Student: The target is a bacterial NADPH-dependent FMN reductase-like domain-containing protein: MSKKILVVSTSLRADSNSDLLAEAFMNGAREAGHKVEKVSLKDKTIGFCRGCLACQKTGNCVIQDDAGGIVEKMLHADVLVFATPVYYYEMSGQMKTLLDRANPLYTADYAYRAVYLLATAADEDEHAIDGARKGLEGFIACFERAYLAGCIFAGGVDAPGMARGHSALEKAHEMGRQV

The starting binder is a nanobody, numbered sequentially rather than by an antibody scheme: QVQLQESGGGLVQAGGSLTLSCAVSGLTFSNSIMGWFRQAPGKEREFVAAIVWAGGYTYYTDSVKGRFTISRDNAKNTVFLQMNSLKPEDTAVYYCAAIADGAGANLRRAEDYDYWGQGTQVTVSS

How does it sit?

Tutor: Every structure and outcome here is a computed prediction, with nothing measured in an assay. The binder's I33, V52, Y59 and L107 gather around Y147 on a target loop, and its G102 backbone hydrogen-bonds to that tyrosine. In CDR2, Y57 lies along target L148, A149 and G150. In CDR1, S30 and N31 meet target Q178 on a helix. In CDR3, A103, N106 and R108 reach target A114, R145 and E144, respectively.

Student: Binder Y57 also hydrogen-bonds to the target's C151 backbone, while G104 grazes target K3 and R113. Does Y57S+G104V enhance predicted binding?

Tutor: No, it greatly reduces predicted binding, and no reliable pose emerges. Serine may be too small to replace the ring's packing, but either swap could be responsible. The starting design remains the incumbent, our best so far.

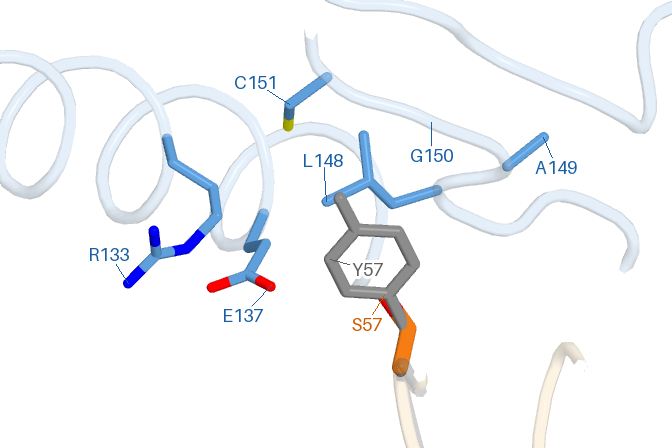
Y57S overlaid on the earlier pose, with the old side chain gray, the new one orange, and target residues including L148 to C151 blue. The close-ups each come from a single predicted structure, whose polar contacts are dashed; the text goes by what most predictions agree on, which may be fewer bonds.

Student: Binder L107 rests against target Y147, and G104 skims target K3 and R113. What consequence does G104Y+L107W have?

Tutor: Predicted binding becomes much weaker, with no trustworthy placement. The large rings may be hard to accommodate, though their effects can't be separated.

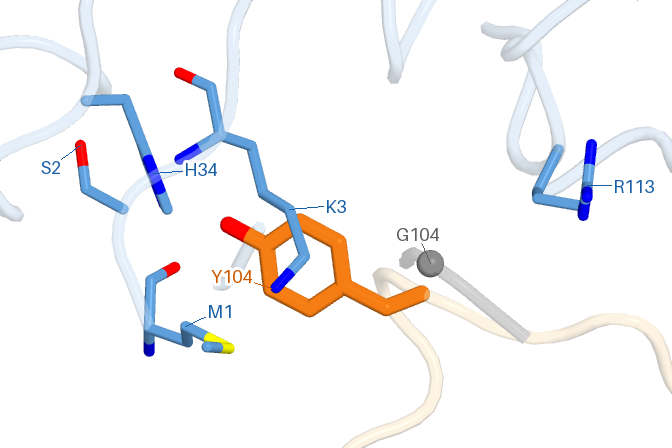
G104Y overlaid on the earlier pose, near target K3, H34 and R113.

Student: Binder G55 in CDR2 has no lasting target contact. Does G55W cost us anything?

Tutor: No, it gains predicted binding. W55 lies against target G150, I152 and M175, although Y57 loses its hydrogen bond to target C151. The broad ring probably covers nonpolar surface across the strand and helix that glycine leaves open. This becomes the incumbent.

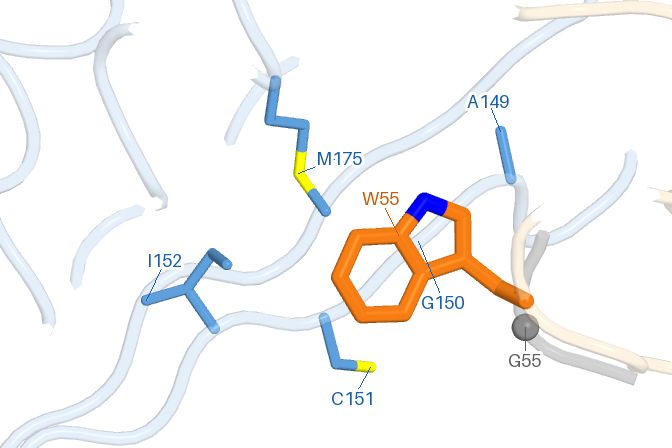
G55W beside target G150, I152 and M175.

Student: Binder Y57 now touches target R133 and L148 to G150, and R108 hydrogen-bonds to the target's E144 backbone. Does Y57H+R108L enhance modelled binding?

Tutor: No, modelled binding falls sharply, and the pose is uncertain. Histidine offers less nonpolar surface, and leucine's side chain cannot donate a hydrogen bond. Either might matter.

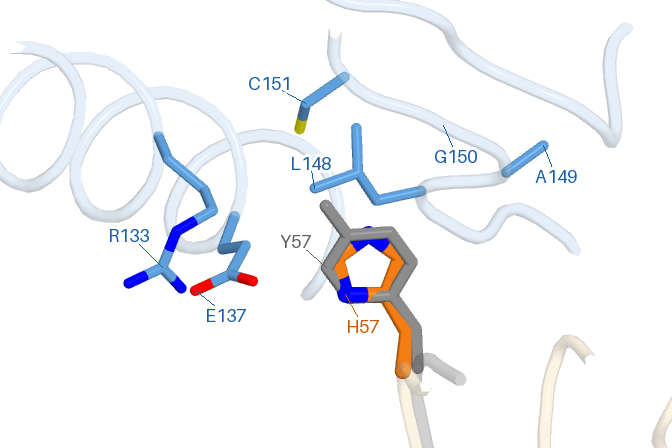
Y57H near target R133 and L148 to C151.

Student: Binder W55 covers target G150, I152 and M175, while G104 brushes target K3 and R113. What follows from W55G+G104L?

Tutor: Predicted binding becomes much weaker. L104 meets target K3 and D78, but G55 only grazes target A149. Losing the ring probably contributes, and leucine's new contacts don't compensate.

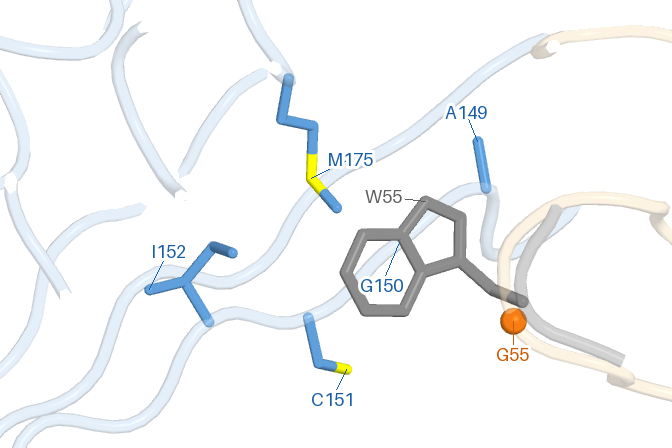
W55G beside target G150, I152 and M175.

Student: Binder I33 in CDR1 leans on target Y147. Does I33A cost us anything?

Tutor: No cost; predicted binding roughly holds. A33 has no lasting contact, while W55 picks up target C151. The other residues around Y147 may make this isoleucine dispensable. Without a gain, the incumbent keeps I33.

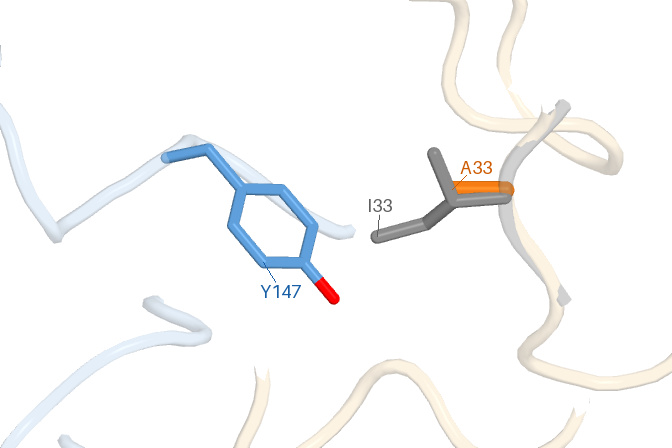
I33A beside target Y147.

Student: Binder Y57 lies against target R133 and L148 to G150. Does Y57M enhance predicted binding?

Tutor: Yes, it enhances predicted binding. M57 runs along target L148 through C151, while W55 loses target I152. A flexible, nonpolar chain may follow this stretch from loop into strand better than a rigid ring. The incumbent now carries G55W+Y57M.

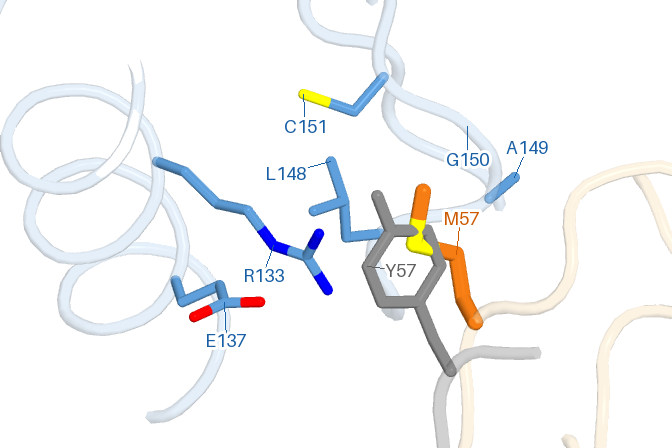
Y57M near target R133 and L148 to C151.

Student: Binder W55 now contacts target G150, E174 and M175. What consequence does W55G alone have?

Tutor: Computed binding becomes weaker. G55 scarcely reaches target A149 and M57 loses target C151, though binder N31 gains a hydrogen bond to the target's Q178 backbone. This round supports the ring's value, perhaps partly in positioning M57.

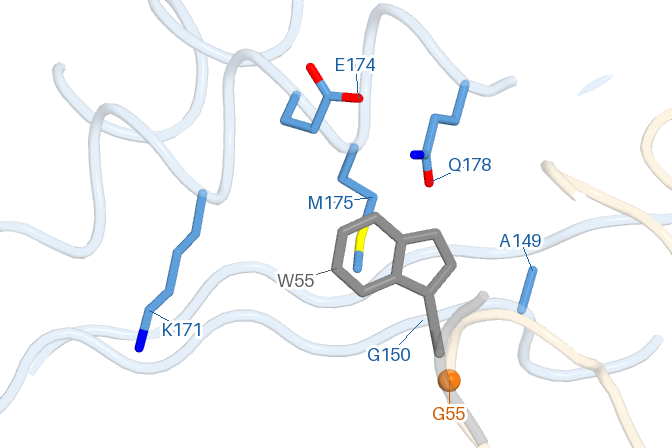
W55G near target G150, E174 and M175.

Student: Binder S30 touches target Q178. Does S30V cost us anything?

Tutor: No cost; expected binding is about the same. Valine touches that same glutamine, suggesting the hydroxyl matters little. S30 stays.

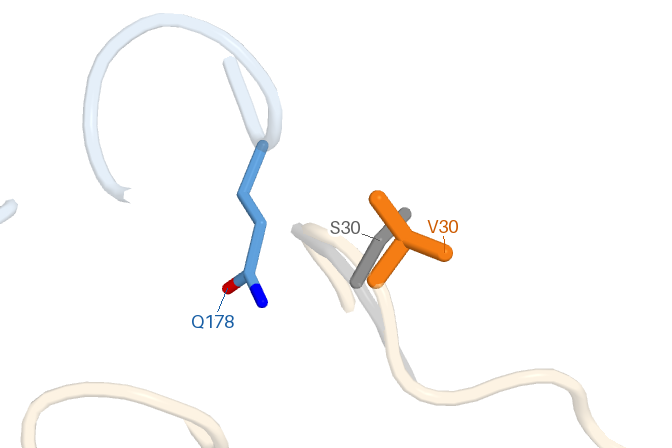
S30V beside target Q178.

Student: Binder A103 contacts target K3 and V179 and shares a backbone hydrogen bond with target A114, while L107 meets target Y147. Does A103P+L107I enhance predicted binding?

Tutor: Yes, predicted binding improves. Both positions keep those contacts. W55 gains packing and a hydrogen bond with target Q178, while N31 loses target V179. Proline may stiffen CDR3, and isoleucine may fit the tyrosine better, but neither can be credited alone. Both join the incumbent.

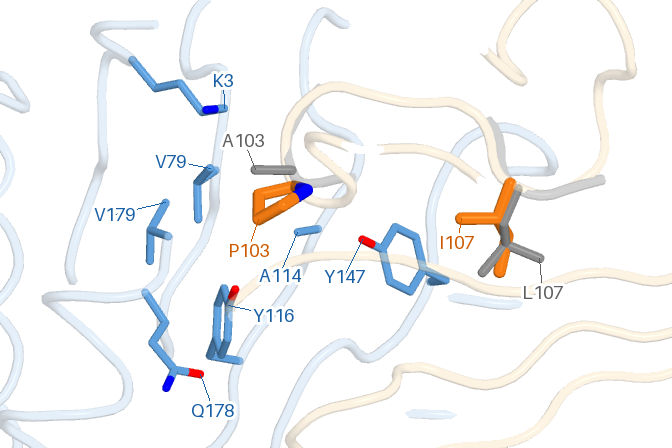
A103P+L107I among target K3, A114, Y147 and V179.

Student: Binder G102 hydrogen-bonds through its backbone to target Y147. What consequence does G102N have?

Tutor: Predicted binding becomes much weaker. That bond disappears, N102 merely brushes target K3, and binder D101 loses its salt bridge to that lysine. Glycine probably permits a backbone shape or close approach that asparagine disrupts.

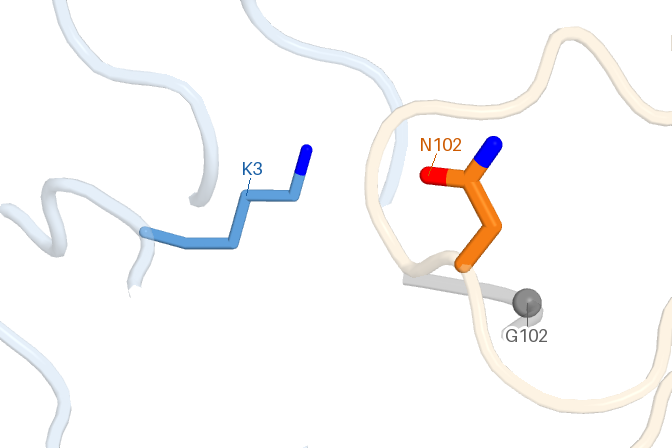
G102N near target K3, with the old binder overlaid on the new pose.

Student: Binder A105 in CDR3 only skims target R113, R145 and Y147. Does A105V cost us anything?

Tutor: Yes, a great deal of predicted binding is lost. Valine skims the same residues, so the contacts don't explain the drop.

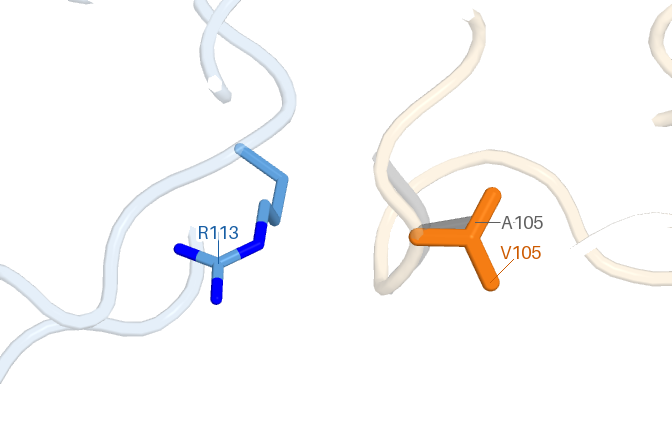
A105V near target R113.

Student: Binder Y59 rests on target Y147 and hydrogen-bonds to the target's L148 backbone. Does Y59L enhance modelled binding?

Tutor: No, modelled binding is essentially unaltered. L59 makes no lasting contact, while binder R108 gains packing against target E144, possibly offsetting the loss. The incumbent keeps Y59.

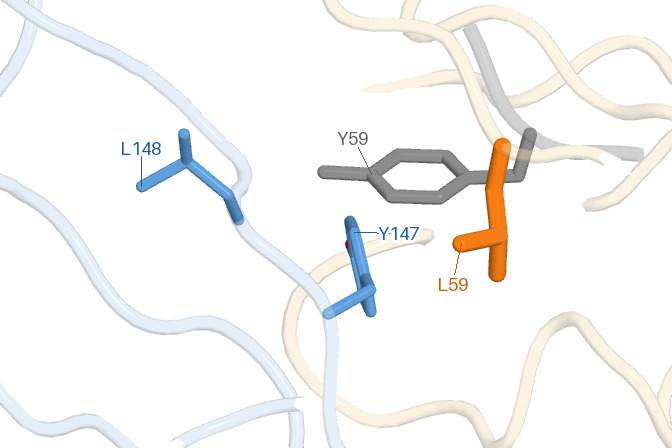
Y59L beside target Y147 and L148.

Student: Binder I33 touches target Y147, and W55 covers target E174, M175 and Q178, hydrogen-bonding to the last. What follows from I33D+W55I?

Tutor: Predicted binding becomes much weaker, without a dependable pose. Burying a charge beside the tyrosine could be costly, as could removing the tryptophan ring. This round cannot distinguish them.

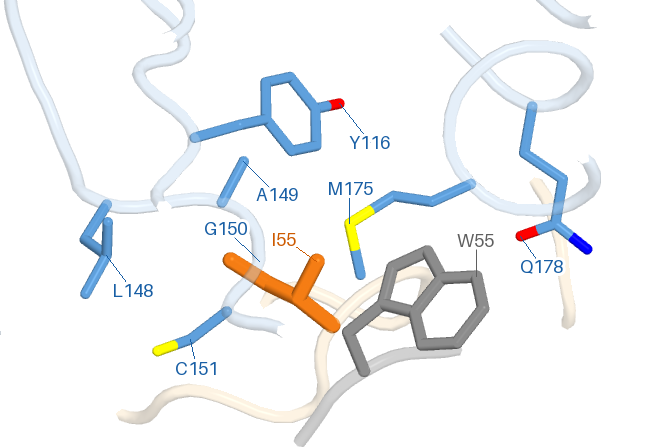
W55I overlaid on the earlier pose, near target G150, M175 and Q178.

Student: Binder D101 in CDR3 forms a salt bridge with target K3. Does D101S cost us anything?

Tutor: Yes, predicted binding drops. Serine holds no steady contact, although N31 gains a hydrogen bond to the target's Q178 backbone. The charge pairing appears useful, and a short neutral side chain cannot supply it.

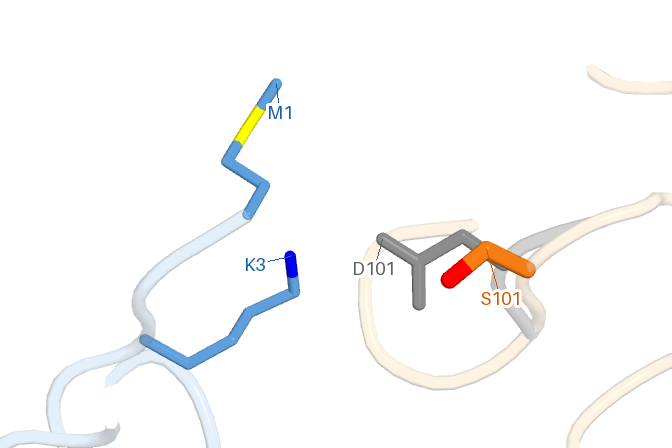
D101S near target M1 and K3.

Student: Binder G104 lightly touches target K3 and R113. Does G104R enhance computed binding?

Tutor: No, computed binding is about unchanged. R104 hydrogen-bonds to the target's S2 backbone and lies against K3, while P103 gains packing with target A114. Repulsion between arginine and that lysine may cancel the gains. G104 stays, though a large side chain evidently can fit.

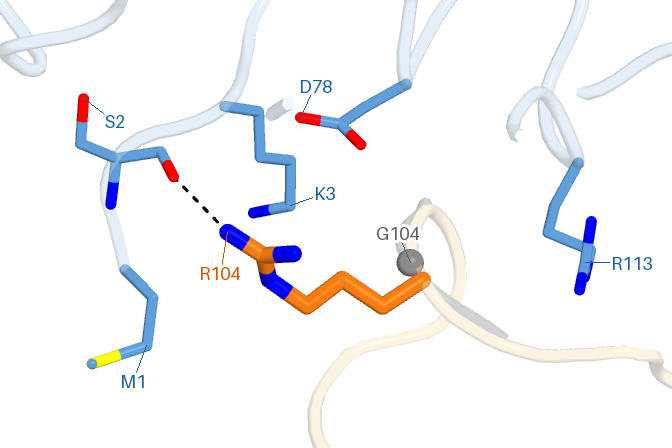
G104R near target S2, K3 and R113.

Student: Binder W55 lies over target E174, M175 and Q178, with a hydrogen bond to Q178. What consequence does W55L have?

Tutor: Predicted binding becomes much weaker. Leucine contacts target G150 and M175 but lacks that hydrogen bond, and M57 loses target A149 through C151. N31 gains packing and a backbone hydrogen bond at target Q178, without making up the difference. Being nonpolar seems insufficient here; the ring's breadth and shape probably matter.

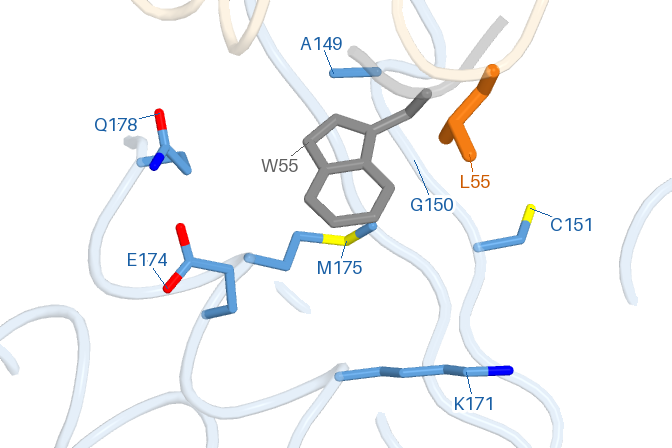
W55L near target G150, E174, M175 and Q178.

Student: Which design comes out best overall?

Tutor: The one carrying G55W+Y57M+A103P+L107I. It has a confidently modelled interface and is predicted to bind far better than the start: QVQLQESGGGLVQAGGSLTLSCAVSGLTFSNSIMGWFRQAPGKEREFVAAIVWAWGMTYYTDSVKGRFTISRDNAKNTVFLQMNSLKPEDTAVYYCAAIADGPGANIRRAEDYDYWGQGTQVTVSS

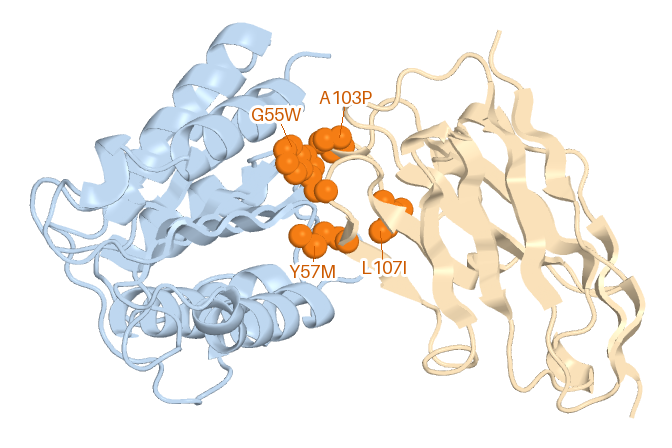
The final complex, with the target pale blue, the binder pale orange, and side chains changed from the start as orange spheres.

Student: What does this target want from a binder?

Tutor: In CDR2, the predictions favor tryptophan at 55, against the target helix at E174, M175 and Q178, and flexible, nonpolar methionine at 57, along target L148 to C151. In CDR3, they favor a negative charge at 101 facing target K3, glycine at 102 for the backbone bond to target Y147, and small alanine at 105. Proline at 103 and isoleucine at 107 are favored as a pair.

Binder positions 30, 33, 59 and 104 each tolerate the single swap tried, so a visible contact isn't necessarily essential. The predictions argue against glycine or leucine at 55, serine at 101, asparagine at 102 and valine at 105. More tentatively, because they appear only in paired swaps, they disfavor serine or histidine at 57, aspartate at 33, isoleucine at 55, bulky uncharged residues at 104, tryptophan at 107 and leucine at 108.